Biochemist: A tyrosine sits in a loop of our target, a VOC domain-containing protein, with an arginine and a phenylalanine nearby. What suits that surface?

The target is: MTKQIFINLAVKDIQKSMDFYTSIGFENNPQFSDDTGKCMVWSDSIFVMLLSHEKFSTFTNKPIADTKSNIAGLFALSVESVEEMNKIMESGLQAGGTEPTELRDYGFMQQRTLEDFDGHTWEVFFMDMSKIPSEE

The starting minibinder is: NKEASRRKALGQARQILDFFLYYDPRPSSKAFDYVLEKVLEELAKDFSEENIEEVVKLFESKRQ

The predicted pose of the binder on its target:
């Protein structure tokens, strides 16, 4: 059985956030979603739970961080081509996200950064191992 | 300031080095040199020569 990760993110507007994550390639699983939380699927092993602040606060005694002015996490999201990276980025920007830093381009690897409405930050990247010399 | 810039350059370089070594844990010298060159070229856009020298030291400390 493959281990899974469920990343809980506190969001101010669940429907708006669900639409954003859908635009960048996540799929909503309605069986594990309600008015206080939306299950967003990246793969069979990688999930994001978009939770209201009220529901998120039931799991902790700490205040929820203001991720518009603070960084709580940077999530690196691998994709399969530069074209896929750019499509995700353009869809996220069109949906109202922001790109807070410039493209990092190492030739064999490119990375762009996408910030959602709540300041949750994704590093979308492609590493092309075929561009790295394999012979001595 | 200089220390913050130094940490940023090393952090970015270390991220790429770690991803590379995850996929190619025992790289040839040619592969290692290529990755180092590409990292230095990109980082030189934003970081000083002193920071770049420290990135070289980081990479060389991981060379097999």
């Amino acid at each position: 059985m493959t281990k899974q990760i469920f990343i809980n993110l506190a969001v101010k507007d669940i429907q708006k956030s669900m639409d954003f994550y859908t635009s960048i390639g996540f799929e909503n699983n309605p069986q594990f979603s309600d008015d206080t939380g939306k299950c967003m699927v990246w793969s069979d092993s990688i999930f994001v739970m978009l939770l209201s602040h009220e529901k998120f606060s039931t799991f902790t005694n700490k205040p929820i961080a203001d991720t518009k002015s603070n960084i709580a996490g940077l999530f690196a999201l691998s994709v399969e081509s530069v074209e896929e990276m750019n499509k995700i980025m353009e869809s996220g920007l069109q949906a109202g996200g922001t790109e807070p830093t410039e493209l990092r381009d190492y030739g064999f690897m490119q990375q762009r950064t996408l910030e959602d409405f709540d300041g949750h930050t994704w590093e979308v990247f492609f590493m092309d191992m075929s561009k790295i010399p394999s012979e001595e | 300031n200089k220390e913050a810039s130094r940490r940023k350059a090393l952090g970015q370089a270390r991220q790429i080095l770690d991803f590379f070594l995850y996929y190619d844990p025992r790289p040839s010298s040619k592969a290692f040199d290529y990755v180092l060159e590409k990292v230095l070229e990109e980082l030189a856009k934003d970081f000083s020569e002193e920071n770049i020298e420290e990135v070289v030291k980081l990479f060389e400390s991981k060379r097999q």

Structural biologist: Two binder helices face it. Every structure and outcome here is computed, with no experimental confirmation. The binder has 64 residues, and all higher numbers belong to the target.

Biochemist: The first round is F19L, in helix 1, where the binder's Phe19 touches the target's Met109, Phe125 and Met127. What is the net effect?

Structural biologist: A predicted gain in binding, so it is kept. Leucine retains Phe125 and Met127, and may fit these strands more comfortably than a rigid ring.

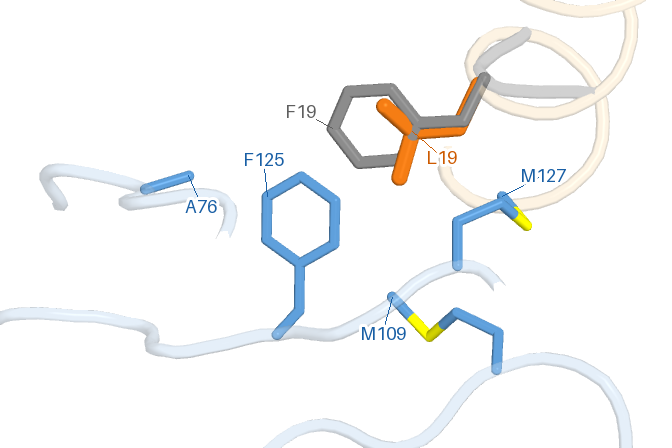
F19L, old side chain gray and new orange, with target Met109, Phe125 and Met127 in blue. The close-ups each come from a single predicted structure, whose polar contacts are dashed; the discussion ignores those that don't recur across predictions.

Biochemist: Tyr23 rests against Met127 and Met129. Does Y23K sacrifice binding strength?

Structural biologist: No, predicted strength improves, and Lys23 stays. It touches both methionines, while Leu19 picks up Met109. Lysine's flexible hydrocarbon stem may let the helix settle better.

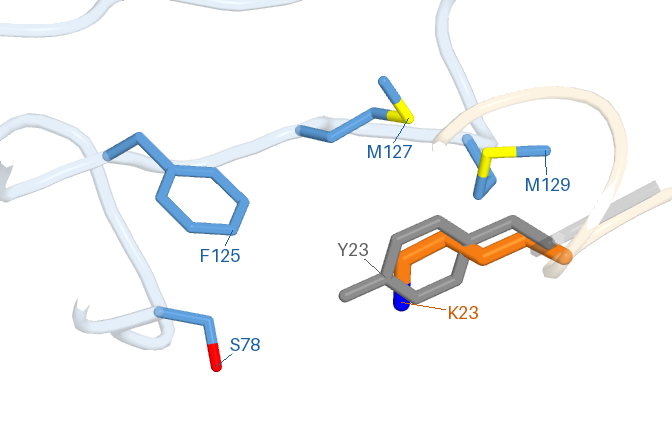
Y23K with target Met127 and Met129.

Biochemist: Ile16 meets Tyr106, Phe108 and Met109. Does I16T improve or spoil binding?

Structural biologist: It is predicted to spoil it, relative to the best design so far. Threonine hydrogen-bonds to Tyr106 and keeps Phe108 but loses Met109, suggesting that nonpolar contact matters more here.

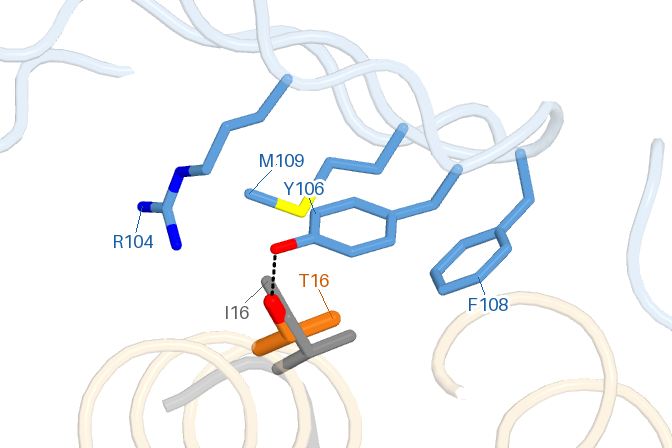
I16T with target Tyr106, Phe108 and Met109.

Biochemist: Suppose I16F replaces that same isoleucine. An upgrade?

Structural biologist: No, a large predicted downgrade. No reliable binding arrangement emerges, so I can only suspect that the ring is too bulky.

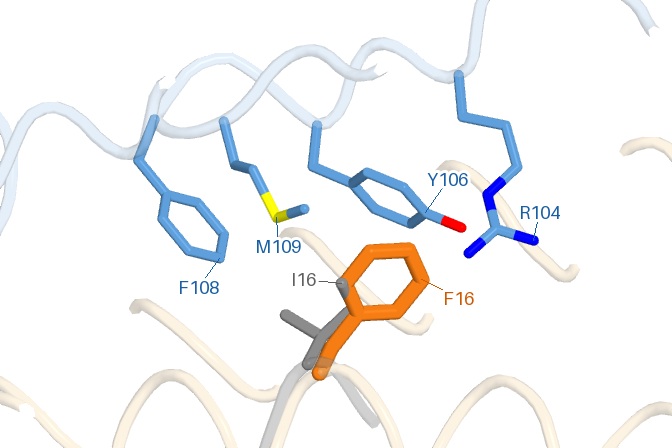
I16F with target Tyr106, Phe108 and Met109.

Biochemist: In helix 2, Lys38 leans on Phe108. What is the net effect of K38W?

Structural biologist: A large loss in predicted binding. Tryptophan reaches Tyr106, Gly107 and Phe108, so the contacts alone don't explain it.

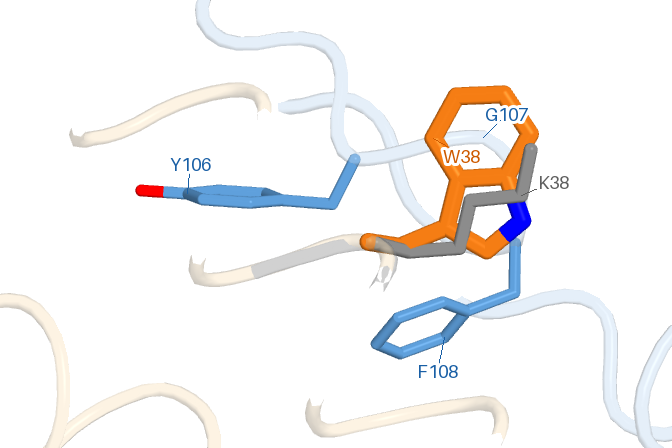
K38W with target Tyr106, Gly107 and Phe108.

Biochemist: Ala31 just grazes Ile132 and Pro133. Does A31Y cost binding strength?

Structural biologist: Yes, predicted strength falls sharply. The binder cannot be placed with confidence; perhaps there is no room for tyrosine.

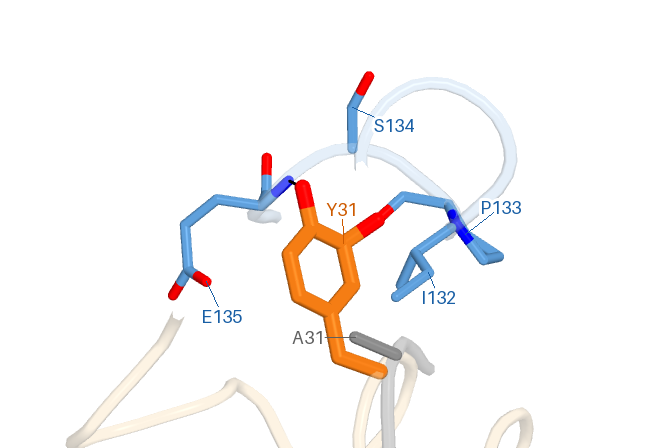
A31Y with target Ile132 and Pro133.

Biochemist: Lys30 lies against Pro133. Does K30G help or hurt?

Structural biologist: It hurts predicted binding. Glycine only brushes Glu135, and probably both removes useful packing and loosens the helix.

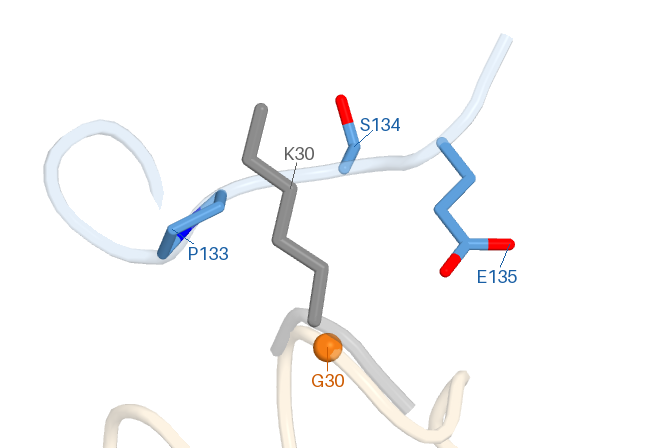
K30G with target Pro133 and Glu135.

Biochemist: Back to Ala31 and its light touch on Ile132 and Pro133. Would A31I be an upgrade?

Structural biologist: No, a steep predicted downgrade. Isoleucine contacts Ile132 and Glu135, but Lys30 loses Pro133 and Val35 loses Ile132. Bulk here seems to displace its neighbors.

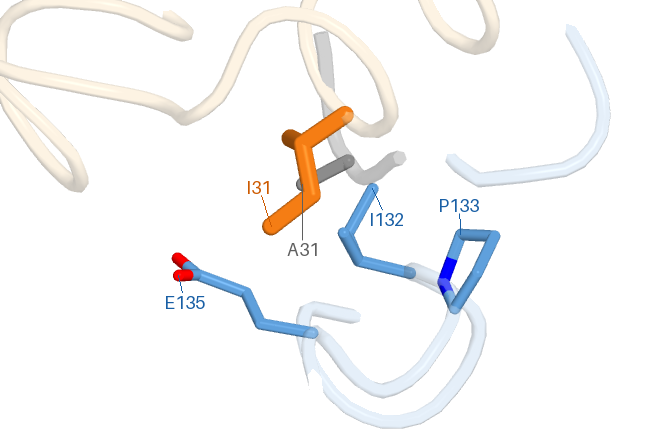
A31I with target Ile132, Pro133 and Glu135.

Biochemist: Val35 touches Phe108 and Ile132. Where does V35I leave binding?

Structural biologist: At a predicted net loss. Both partners remain, leaving the cause unclear, though the extra carbon may crowd them.

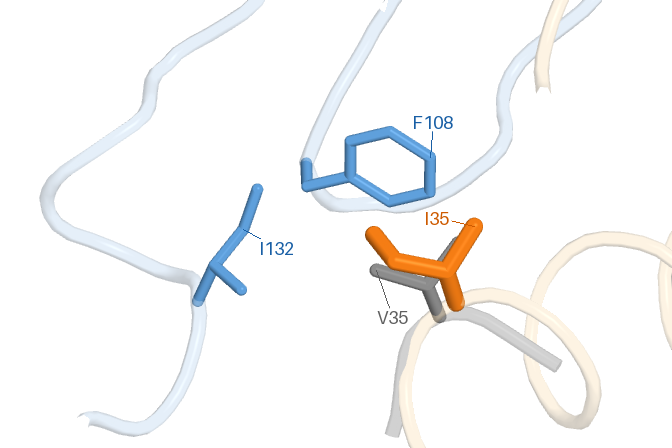
V35I with target Phe108 and Ile132.

Biochemist: This round pairs Q12L with I16V. Gln12 touches Arg104, and Ile16 meets Tyr106, Phe108 and Met109. Is strength sacrificed?

Structural biologist: No, computed strength improves, and both mutations join the best design so far. Val16 keeps all three partners, while Leu12 only skims Arg104 and Tyr106. Arg104 loses its hydrogen bond to Gln15 and gains a salt bridge with Glu42, although Asp46 nears the like-charged Glu102. The new bridge may help, but neither mutation can be credited alone.

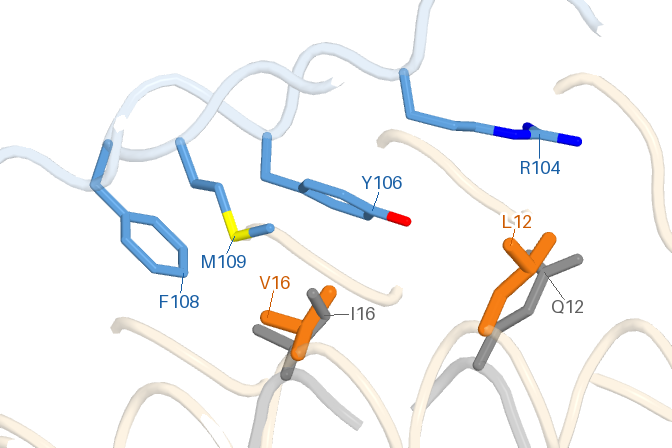
Q12L and I16V with target Arg104, Tyr106, Phe108 and Met109.

Biochemist: Lys38 touches Phe108. Glu42 bridges to Arg104, hydrogen-bonds to the Asp105 backbone and lies against Tyr106. Do K38R and E42W together improve or spoil binding?

Structural biologist: They are expected to spoil it. Arg38 adds Tyr106, and Trp42 touches Glu102, Arg104 and Tyr106. However, the bond to Asp105 disappears, as do Arg104's salt bridges to Glu42 and Asp46. Those losses could be responsible, though the mutations' effects can't be separated.

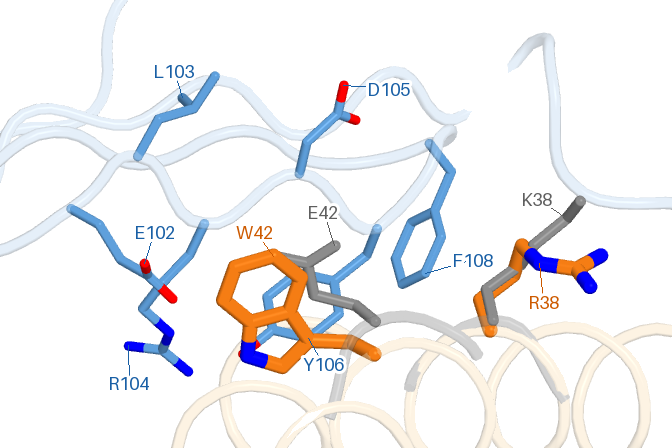
K38R and E42W with target Glu102, Arg104, Asp105, Tyr106 and Phe108.

Biochemist: Lys30 now contacts Pro133 and Glu135. Would swapping in K30W be an upgrade?

Structural biologist: No, a major predicted downgrade, without a trustworthy placement. Tryptophan may be too broad for a spot that accommodates slender lysine.

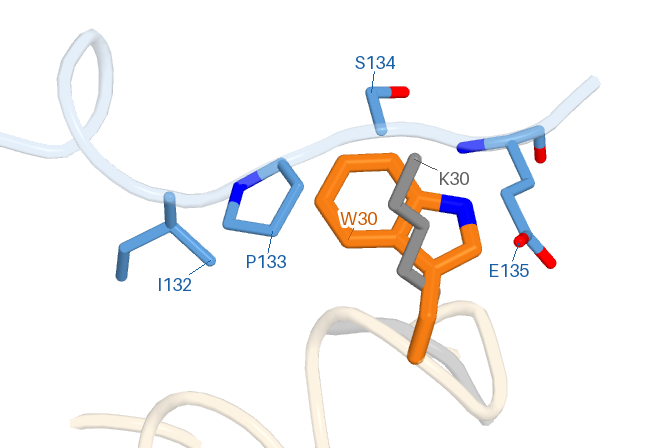
K30W laid onto the earlier design's pose, with target Pro133 and Glu135.

Biochemist: Tyr34 spans Phe108, Ile132 and Pro133. What is the net effect of Y34L?

Structural biologist: A loss in modelled binding. Leucine keeps Ile132 and Pro133 but misses Phe108, apparently lacking the reach to join both target loops.

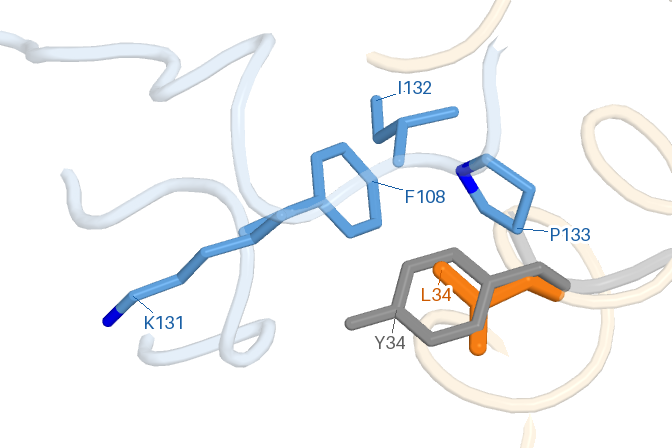
Y34L with target Phe108, Ile132 and Pro133.

Biochemist: Phe20 sits against Met127, Met129 and Ile132. Does F20Y give up strength?

Structural biologist: No, predicted strength is preserved, though Phe20 stays. Tyrosine keeps the same partners, so its hydroxyl seems to add little.

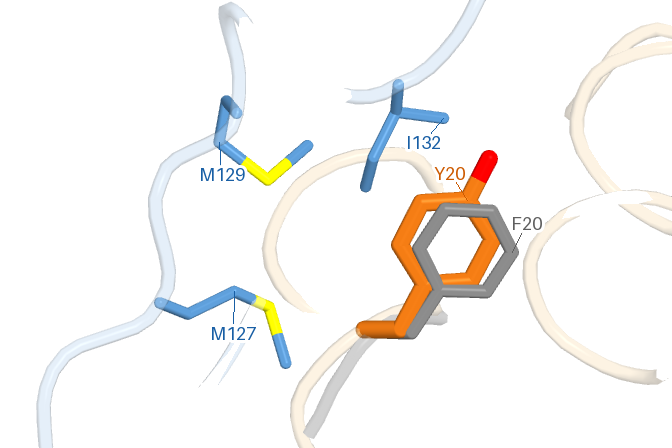
F20Y with target Met127, Met129 and Ile132.

Biochemist: Gln15 hydrogen-bonds to Glu123. Does Q15R improve binding or spoil it?

Structural biologist: Seemingly neither, by prediction. Arginine forms a salt bridge with Glu123, but the cost of shedding water from the charges may offset it.

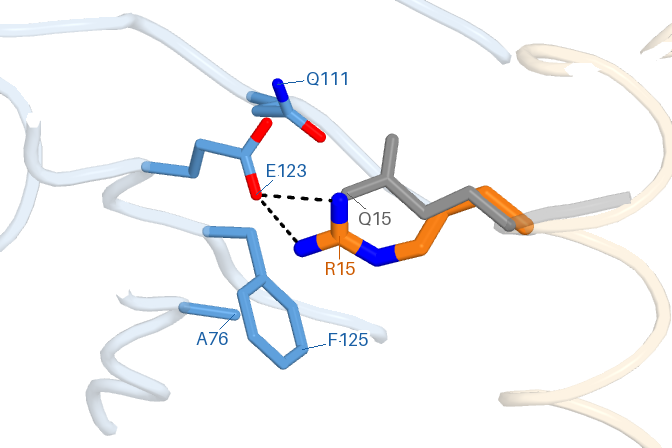
Q15R with target Gln111 and Glu123.

Biochemist: Suppose Q15K replaces that glutamine beside Glu123. An upgrade?

Structural biologist: More of a wash in predicted binding, so Gln15 remains. Lysine bridges to Glu123 and hydrogen-bonds to Gln111. Several long polar side chains apparently serve equally well.

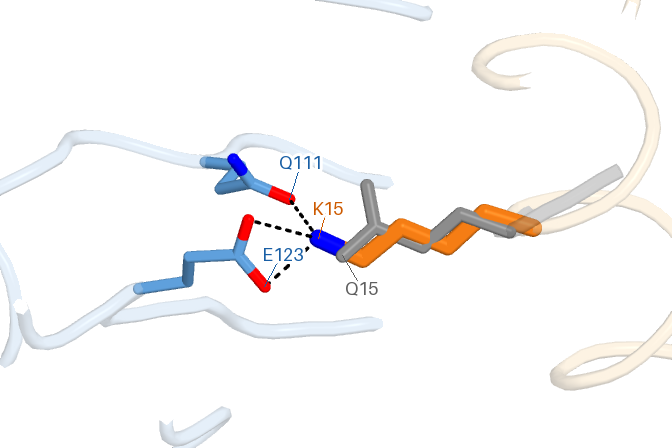
Q15K with target Gln111 and Glu123.

Biochemist: Glu42 engages Arg104, Asp105 and Tyr106. What does E42H do overall?

Structural biologist: It gives a predicted net loss. Histidine still touches Arg104 and Tyr106, but the backbone bond and both salt bridges to Arg104 vanish. As with tryptophan, the missing carboxylate probably matters.

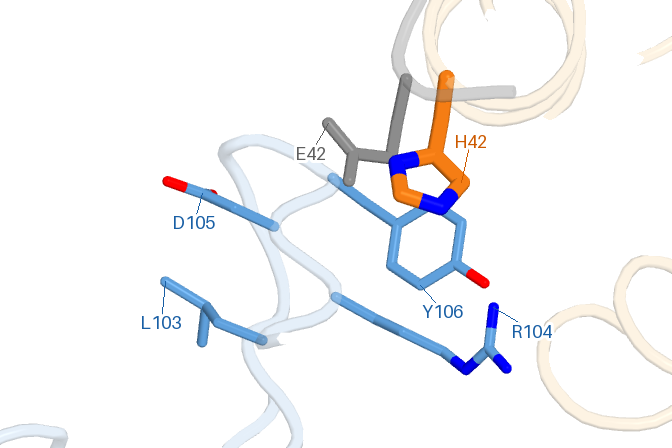
E42H with target Arg104, Asp105 and Tyr106.

Biochemist: Returning to Phe20, against Met127, Met129 and Ile132, does F20L sacrifice strength?

Structural biologist: No, computed strength holds, but without a gain Phe20 stays. Leucine scarcely reaches those three, while Leu19 gains Met127, which may compensate.

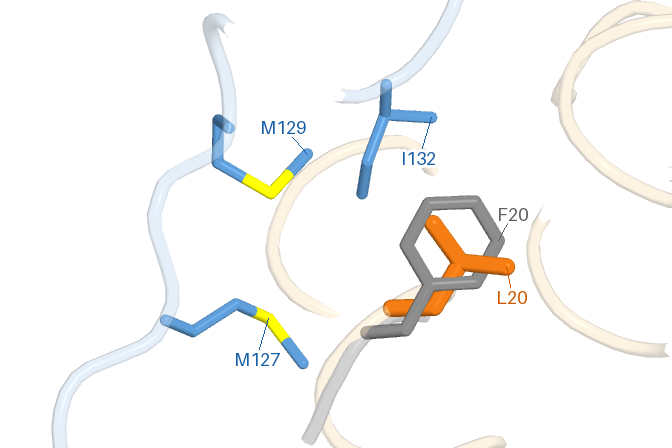
F20L with target Met127, Met129 and Ile132.

Biochemist: Lys38 still rests on Phe108. With Leu12 and Val16 present, does K38W help or hurt?

Structural biologist: It hurts predicted binding. Tryptophan again covers Tyr106, Gly107 and Phe108, and again the contacts offer no clear explanation.

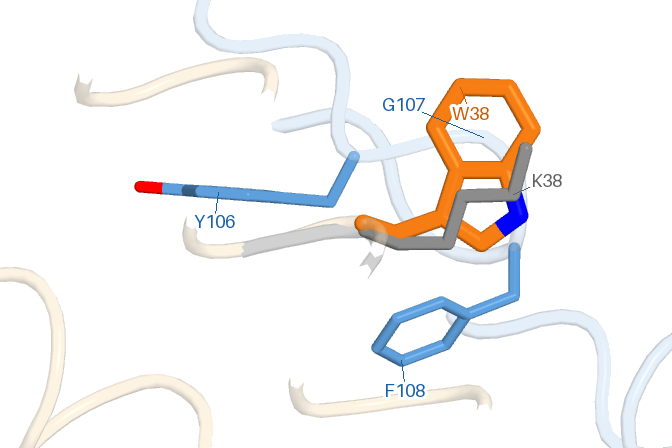
K38W with target Tyr106, Gly107 and Phe108.

Biochemist: Which design comes out best overall?

Structural biologist: The one carrying Q12L, I16V, F19L and Y23K. It is predicted to bind far better than the start, with a confidently modelled interface.

Its sequence is: NKEASRRKALGLARQVLDLFLYKDPRPSSKAFDYVLEKVLEELAKDFSEENIEEVVKLFESKRQ

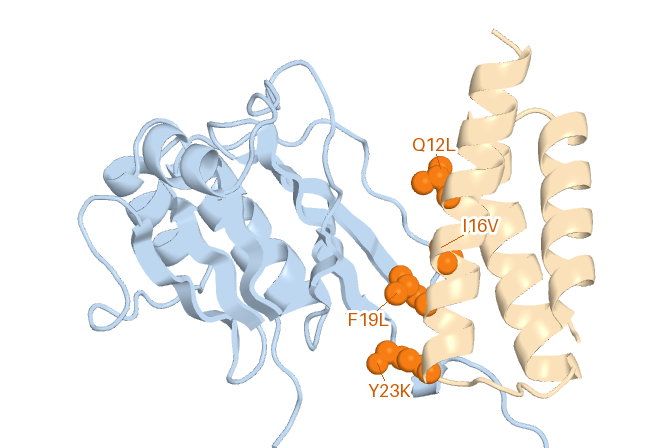
The final complex, target pale blue and binder pale orange, with side chains that differ from the start as orange spheres.

Biochemist: So what does this target want from a binder?

Structural biologist: On helix 1, the predictions favor a compact nonpolar residue at 16 against Tyr106, Phe108 and Met109, with valine doing best in company with Leu12. They prefer leucine at 19 and lysine at 23 to the original aromatic rings. Position 20 tolerates phenylalanine, tyrosine or leucine, and 15 accepts glutamine, arginine or lysine facing Glu123.

On helix 2, they favor lysine at 30 beside Pro133, small alanine at 31, and tyrosine at 34 with valine at 35 across Phe108 and Ile132. Lysine suits 38, and glutamate at 42 holds Arg104 and the Asp105 backbone. They disfavor threonine or phenylalanine at 16, glycine at 30, shortening 34, losing the acid at 42, and extra bulk at 30, 31, 35 or 38, even where it adds contacts.